# Mutating a nanobody against UPF0122 protein GX834_04245

The target was UPF0122 protein GX834_04245 from a Clostridiaceae bacterium.

Target sequence: MNEMIDPESKHLHICTLLDFYGSLLNDKQREMMTLFYYEDLSLFEISQIKNVSRQAVNSGVHRAVLKLEEFDRELNLVEIFSRNEVLKARLEGAIARSSWPEVEQVLSDWQEVEEPGKGIER

Starting nanobody (VHH), numbered sequentially along the chain: QVQLVESGGGLVQAEGSLRLSCLVSGDVFNILSMGWYRQAPGKQREFVARITVFGYKFYADSVRGRFTISKDNSKKTLYLQMGSLQPEDTAVYYCRLFTNGSYWGQGTQVTVSS

Predicted structure:
Amino acid sequence: MNEMIDPESKHLHICTLLDFYGSLLNDKQREMMTLFYYEDLSLFEISQIKNVSRQAVNSGVHRAVLKLEEFDRELNLVEIFSRNEVLKARLEGAIARSSWPEVEQVLSDWQEVEEPGKGIER
Amino acid sequence: QVQLVESGGGLVQAEGSLRLSCLVSGDVFNILSMGWYRQAPGKQREFVARITVFGYKFYADSVRGRFTISKDNSKKTLYLQMGSLQPEDTAVYYCRLFTNGSYWGQGTQVTVSS
């Protein structure tokens, strides 16, 4: 049963990639991806708007997804942002509790969170 | 547990303005993209606006220039400022969190009279 690997999880993943890397797509690809993933239009509806076949829309979306995934393999911005947001939330909590040991621990953990390969050299 | 509570809807005259709010409970507000959708009677739910975690904003063509999406991370609240309202903007407005399951609120009614 493959419901655990559902379209909503894939949809969220691609929306996230589009959020981070959409500006690196050309205008045609970015517009098509916006219509499909942000505006939730069907392939048919997009084909009518862009005056192209549904197959052309599907192929364009697929190629753009592959580009976005390649950008993330090279830049890793999704992971870096996610880790920093977790650390930021921990820091805000530690401050709200006036817990300086927790503040120090968050800052220590943050220093250990570095770019892959670069952060470890130290 | 994530809960979404929309507010700020109501009756407004054409060309008027209205500000919708969506309060988000839970610890996920800062790491998720969010948006507004609307559904008029007898129509399918349609996209209105989206704001990314970086603060980039996207709008449906029908509302571009009239509506502004924003969020306040400290209040865990998503906003939709609606200006130059027209009767065709009448709908139930829903906020959405983009998660694995996509959370929706229960909606707030906006009615624009001529």

All structures and all gains or losses in binding were predicted by computation, and none was confirmed by measurement.

## CDR3 and target Asp40

The first mutation, Arg96Ser, replaced a CDR3 arginine that formed a salt bridge with target Asp40. The mutant was predicted to bind less tightly than the starting nanobody, which remained the working design. It could not be placed reliably on the target, but a short, neutral serine would presumably have given up the charge pair.

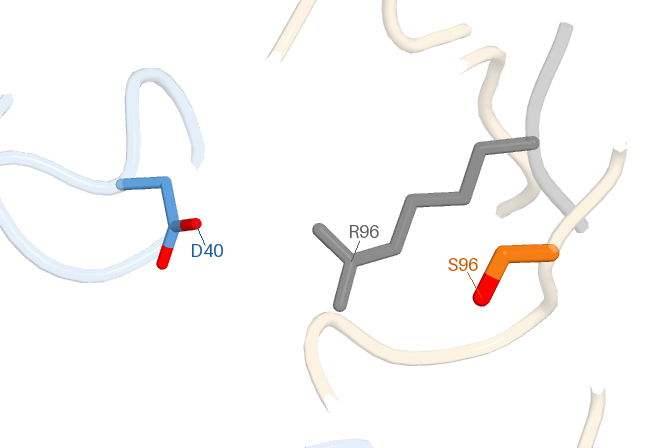
Arg96Ser is shown with target Asp40, with the old side chain in gray, the new one in orange and the target residue in blue. Here and below, any dashes link polar atoms that lie close in one sampled model; the text follows the consensus of the predictions, so the two can differ.

Arg96Lys exchanged the same partner of target Asp40 for another positive residue. This mutant was predicted to lose affinity, and Arg96 stayed. Its binding position was also uncertain. Charge alone seemed insufficient, perhaps because lysine lacks arginine's reach and its ability to offer a carboxylate paired hydrogen bonds.

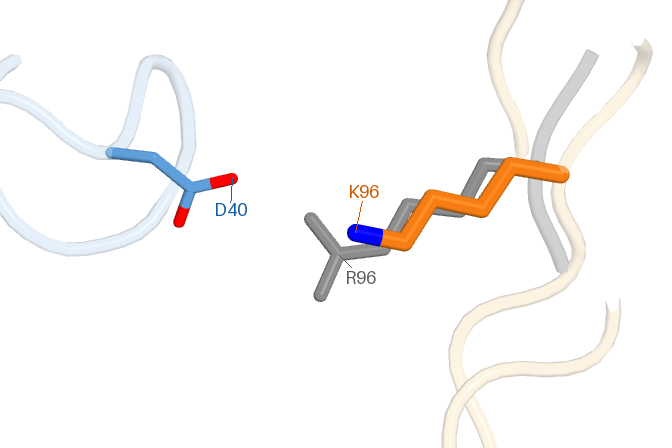
Arg96Lys is shown with target Asp40.

## CDR1 and target Asp19

Ser33Lys altered a CDR1 serine that hydrogen-bonded to target Asp19. With lysine there, the binder was expected to bind less avidly, so the mutation was dropped. No dependable model of the complex emerged. Although lysine can pair with aspartate, it may have been too long for a site where serine already reached.

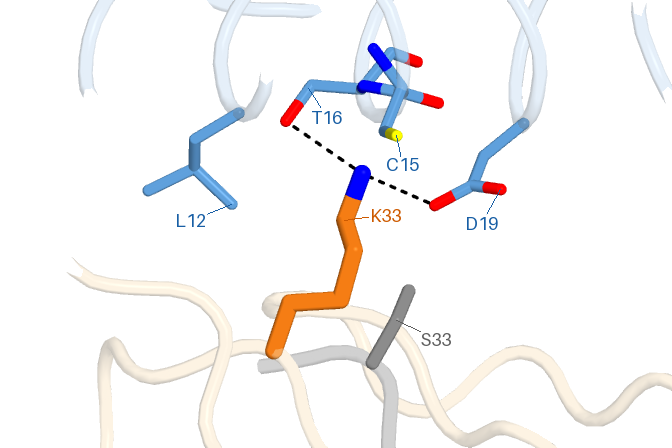
Ser33Lys is shown with target Leu12, Cys15, Thr16 and Asp19.

## Aromatic residues in CDR3 and CDR2

Phe98Trp enlarged a CDR3 ring that rested against target Leu12. The mutant was predicted to bind more tightly and became the working design. Trp98 had no persistent contact with the target, so the contacts did not explain the gain.

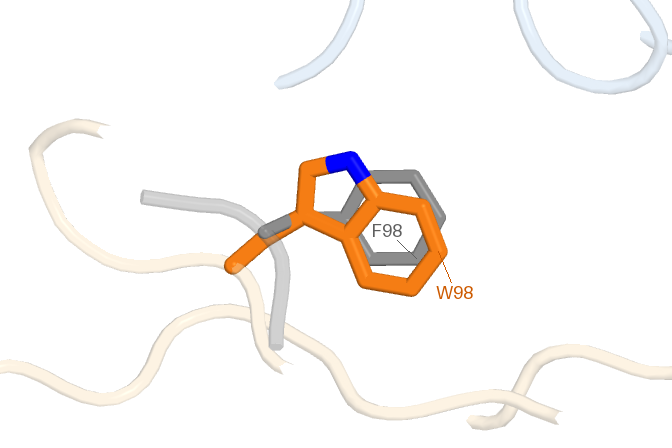
Phe98Trp is shown with the old binder laid onto the new pose and no target residue close enough to draw.

Phe58Tyr added a hydroxyl to a CDR2 ring that lay against target Tyr38. The mutant was predicted to gain affinity, and Tyr58 joined Trp98 in the working design. The new ring still met target Tyr38 and also reached Arg30 and Thr34. Its polar tip probably suited these polar neighbours while preserving the aromatic packing.

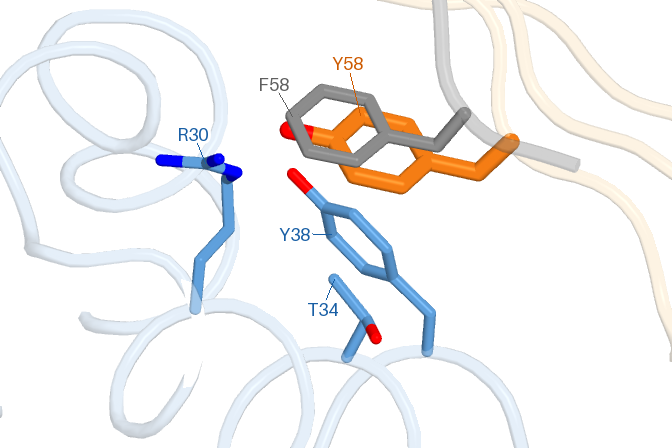
Phe58Tyr is shown with target Arg30, Thr34 and Tyr38.

## The loops around target Asp19, Phe20 and Glu85

Thr52Tyr put an aromatic ring in place of a CDR2 threonine that sat against target Asp19. With this mutation, the binder was expected to bind far less avidly, and Thr52 was retained. The modelling found no trustworthy arrangement for the pair. Tyrosine was probably too bulky for the space beside the aspartate.

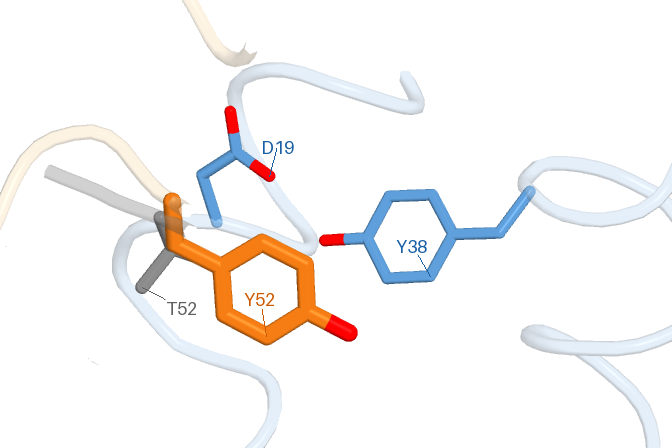
Thr52Tyr is shown with target Asp19 and Tyr38.

Asn30Ser and Tyr56Phe were made together. Asn30 in CDR1 leaned on target Glu85 and made a backbone hydrogen bond to it, while Tyr56 in CDR2 had no regular partner. The mutant was predicted to bind less tightly than the working design and was set aside.

Ser30 no longer held Glu85, and Phe56 settled against target Asp19 and Phe20. The binder shifted, separating its Leu32 from target Phe20 and its Phe47 from target Tyr38. Binder Arg96 regained the salt bridge to Asp40, which had lapsed in the working design. The losses apparently outweighed the gains, though neither mutation could be blamed alone.

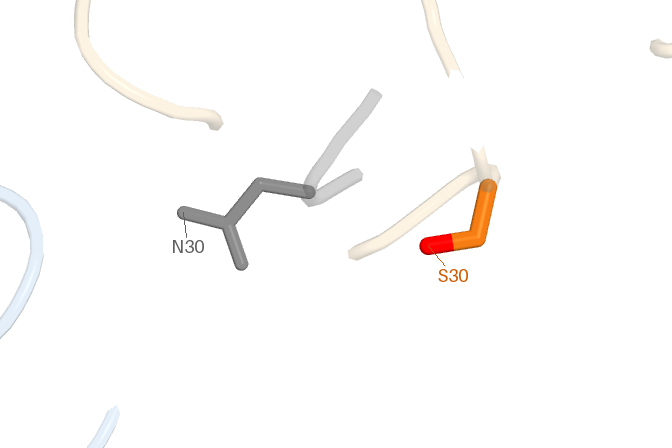
Asn30Ser is shown with the old binder laid onto the new pose and no target residue near enough to draw.

Thr52Ser was paired with Gly101Pro. Thr52 touched target Asp19, and Gly101 in CDR3 only grazed target Leu12. The mutant was predicted to lose affinity, and neither mutation was kept.

Ser52 still touched Asp19, while Pro101 brushed target Glu8. The binder moved, forming hydrogen bonds from its Tyr37 to target Asp40 and from its Tyr58 to target Thr34 and Glu39. However, binder Leu32 came away from target Phe20 and Phe81. That hydrophobic packing may have been worth more than the new bonds, but the effects of the two mutations could not be separated.

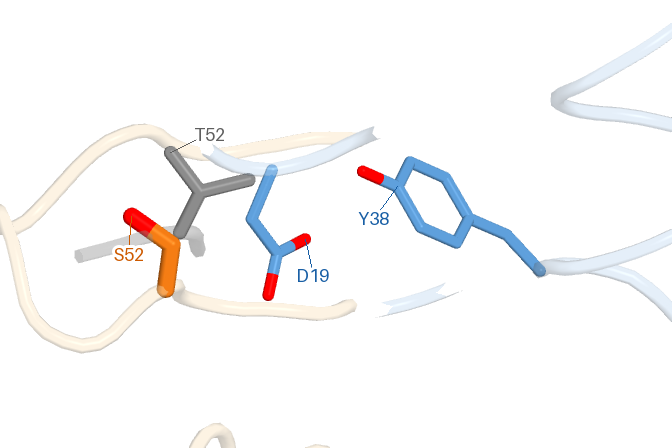
Thr52Ser is shown with target Asp19 and Tyr38.

Ser33Gly removed the CDR1 side chain that hydrogen-bonded to target Asp19. With glycine, the binder was expected to bind less avidly, so serine stayed. Gly33 made only glancing contact with the aspartate. Together with the lysine result, this suggested a need for a small side chain able to donate a hydrogen bond.

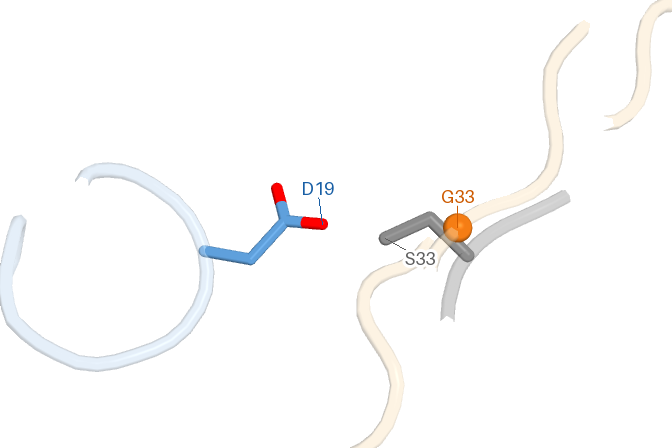
Ser33Gly is shown with target Asp19.

Thr52His placed an imidazole ring where the binder's threonine met target Asp19. The mutant was predicted to bind far less tightly than the working design and was discarded. His52 lay against Asp19 and hydrogen-bonded to its backbone, and binder Arg96 recovered its salt bridge to target Asp40. These contacts did not account for the large loss, although a ring may again have been hard to accommodate.

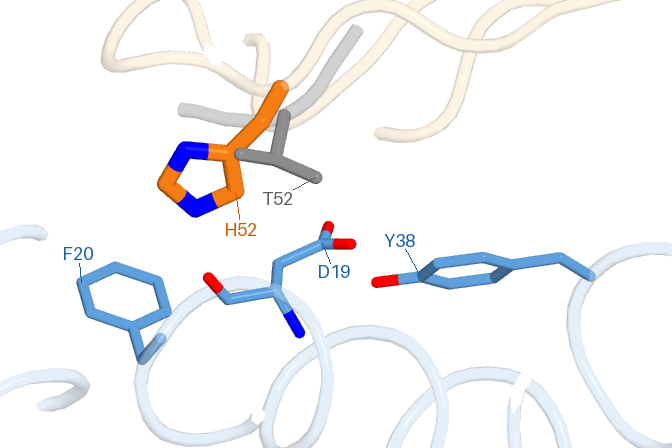
Thr52His is shown with target Asp19, Phe20 and Tyr38.

## Packing against target Tyr38, Phe20 and Phe81

Tyr58Leu replaced the binder ring that spanned target Arg30, Thr34 and Tyr38. A large loss of affinity was predicted, and Tyr58 remained. Leu58 touched Thr34 and Tyr38 but fell short of Arg30. A shorter, branched side chain probably could not cover this patch as well as a flat ring.

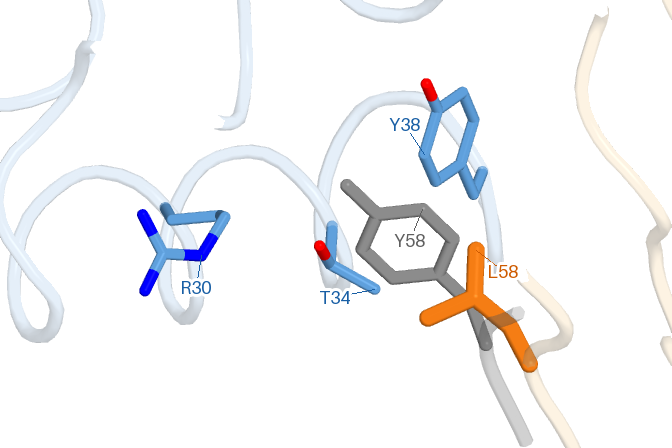
Tyr58Leu is shown with target Arg30, Thr34 and Tyr38.

Phe54Val and Tyr56Ala together trimmed two CDR2 aromatics. Phe54 rested on target Phe20, whereas Tyr56 had no lasting target contact. With both mutations, the binder was expected to bind more avidly, and this mutant became the working design.

Val54 kept the contact with Phe20, Ala56 remained unengaged, and binder Thr52 gained a hydrogen bond to the backbone of target Asp19. Less bulk may have let the loop seat more closely, though the credit belonged to the pair.

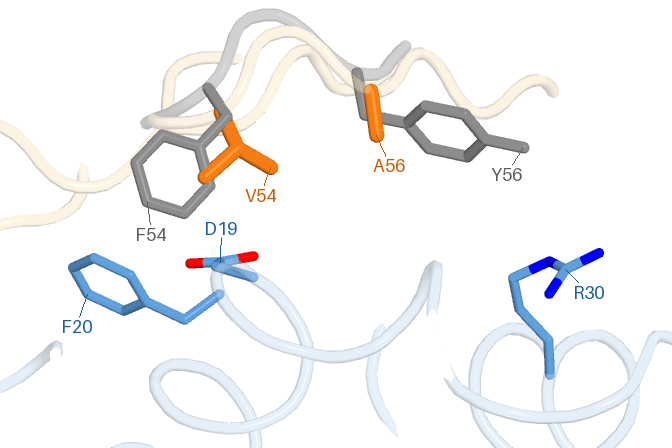
Phe54Val and Tyr56Ala are shown with target Asp19, Phe20 and Arg30.

Leu32Asn was combined with Tyr58Phe. Leu32 in CDR1 now nestled against target Thr16 and Phe81, while Tyr58 covered target Arg30, Thr34 and Tyr38. The mutant was predicted to bind far less tightly than the working design and was not carried forward.

Asn32 found no stable partner, Phe58 reached only Tyr38, and binder Thr52 lost its hydrogen bond to the target backbone. Phenylalanine had already fared worse than tyrosine at position 58, so the reversal probably contributed. A polar amide at position 32 may have added to the cost, but it was not tested alone.

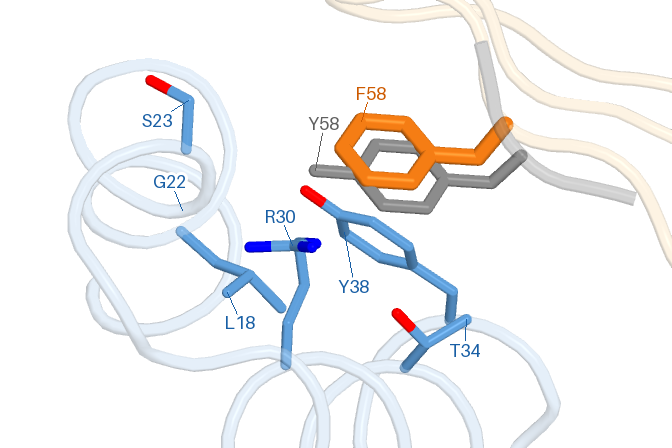
Tyr58Phe is shown with target residues including Arg30, Thr34 and Tyr38.

## CDR2 and CDR1 along the target's Asp19 helix

Thr52Leu replaced the binder threonine that now both touched target Asp19 and hydrogen-bonded to its backbone. The mutant was predicted to lose a great deal of affinity, and threonine was kept. Leu52 contacted target Asp19 and Tyr38 without the hydrogen bond, and binder Val54 parted from target Phe20. Since tyrosine and histidine had also fared badly, excess size was the likeliest shared cause.

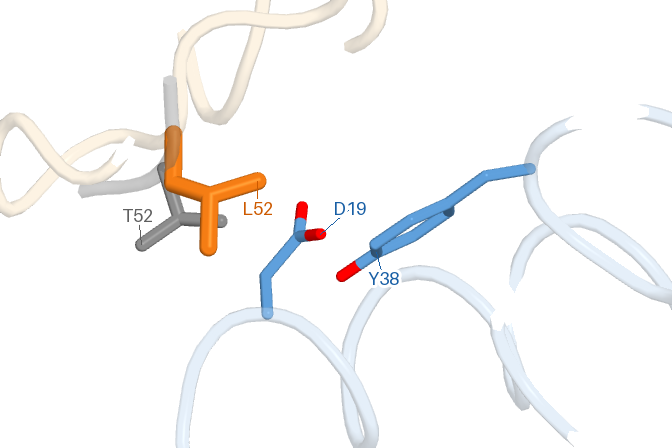
Thr52Leu is shown with target Asp19 and Tyr38.

Arg50Asp reversed the charge of a CDR2 residue that formed a salt bridge with target Asp19 and lay against Tyr38. With aspartate, the binder was expected to bind far less avidly, so Arg50 stayed. No reliable complex was obtained. The mutation probably turned attraction to Asp19 into repulsion and also removed the long side chain's packing.

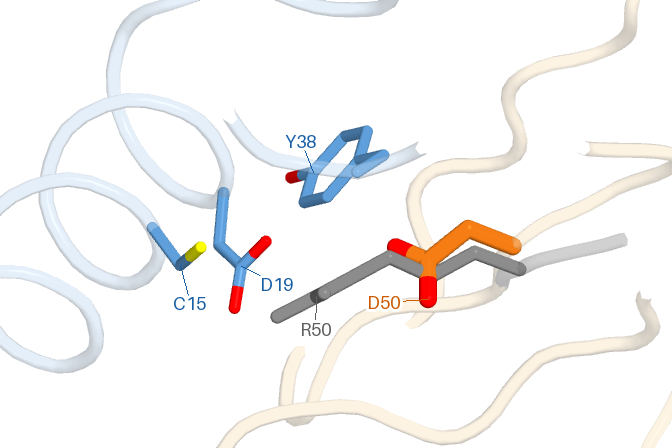
Arg50Asp is shown with target Cys15, Asp19 and Tyr38.

Leu32Phe enlarged the CDR1 side chain that touched target Thr16 and Phe81. The mutant was predicted to bind far less tightly, leaving the working design unchanged. Phe32 kept both contacts and added target Phe20. Elsewhere, binder Thr52 lost its hydrogen bond to the backbone of target Asp19, and binder Tyr58 lost touch with target Arg30. The ring may have gained local packing by disturbing the fit of CDR2.

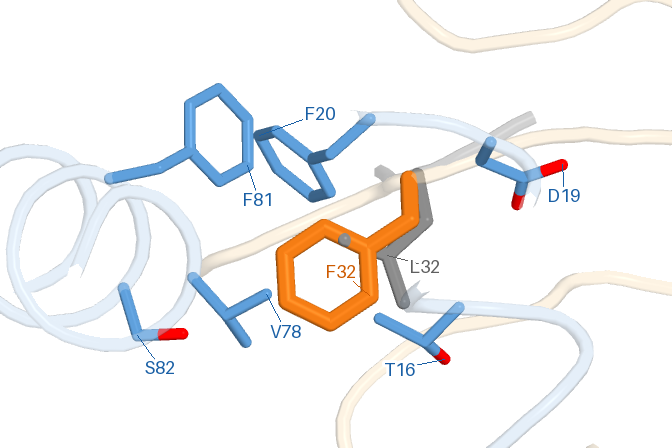
Leu32Phe is shown with target residues including Thr16, Phe20 and Phe81.

## The whole interface

The best design carried Phe54Val, Tyr56Ala, Phe58Tyr and Phe98Trp, and was predicted to bind far more tightly than the starting nanobody. Its interface was modelled with confidence.

Final sequence: QVQLVESGGGLVQAEGSLRLSCLVSGDVFNILSMGWYRQAPGKQREFVARITVVGAKYYADSVRGRFTISKDNSKKTLYLQMGSLQPEDTAVYYCRLWTNGSYWGQGTQVTVSS

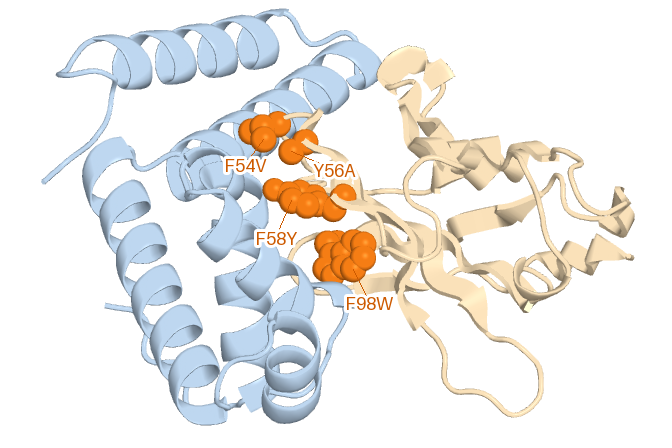
The final complex is shown with the target in pale blue, the binder in pale orange and the side chains that differ from the start as orange spheres.

The predictions favored a binder that surrounded target Asp19 with a positive Arg50 and the small hydroxyl-bearing Ser33 and Thr52. At binder position 58 they preferred tyrosine, which spanned target Arg30, Thr34 and Tyr38. Framework Tyr37 and Phe47 also held target Tyr38, although neither was varied.

On the target patch formed by Thr16, Phe20 and Phe81, the favored design used the modest hydrophobic side chains of Leu32, Val53 and Val54, while its Phe29 and Asn30 met target Glu85. In the binder, Val54 and Ala56 were favored as a pair, tryptophan was preferred at position 98, and arginine outperformed serine and lysine at 96. Neither of those CDR3 residues made a persistent contact in the final model.

The predictions argued most strongly against larger residues at binder position 52, an acid at 50, leucine at 58 and phenylalanine at 32, and they also disfavored lysine or glycine at 33. Extra contacts did not improve predicted binding when they came at the expense of the existing fit of CDR1 and CDR2.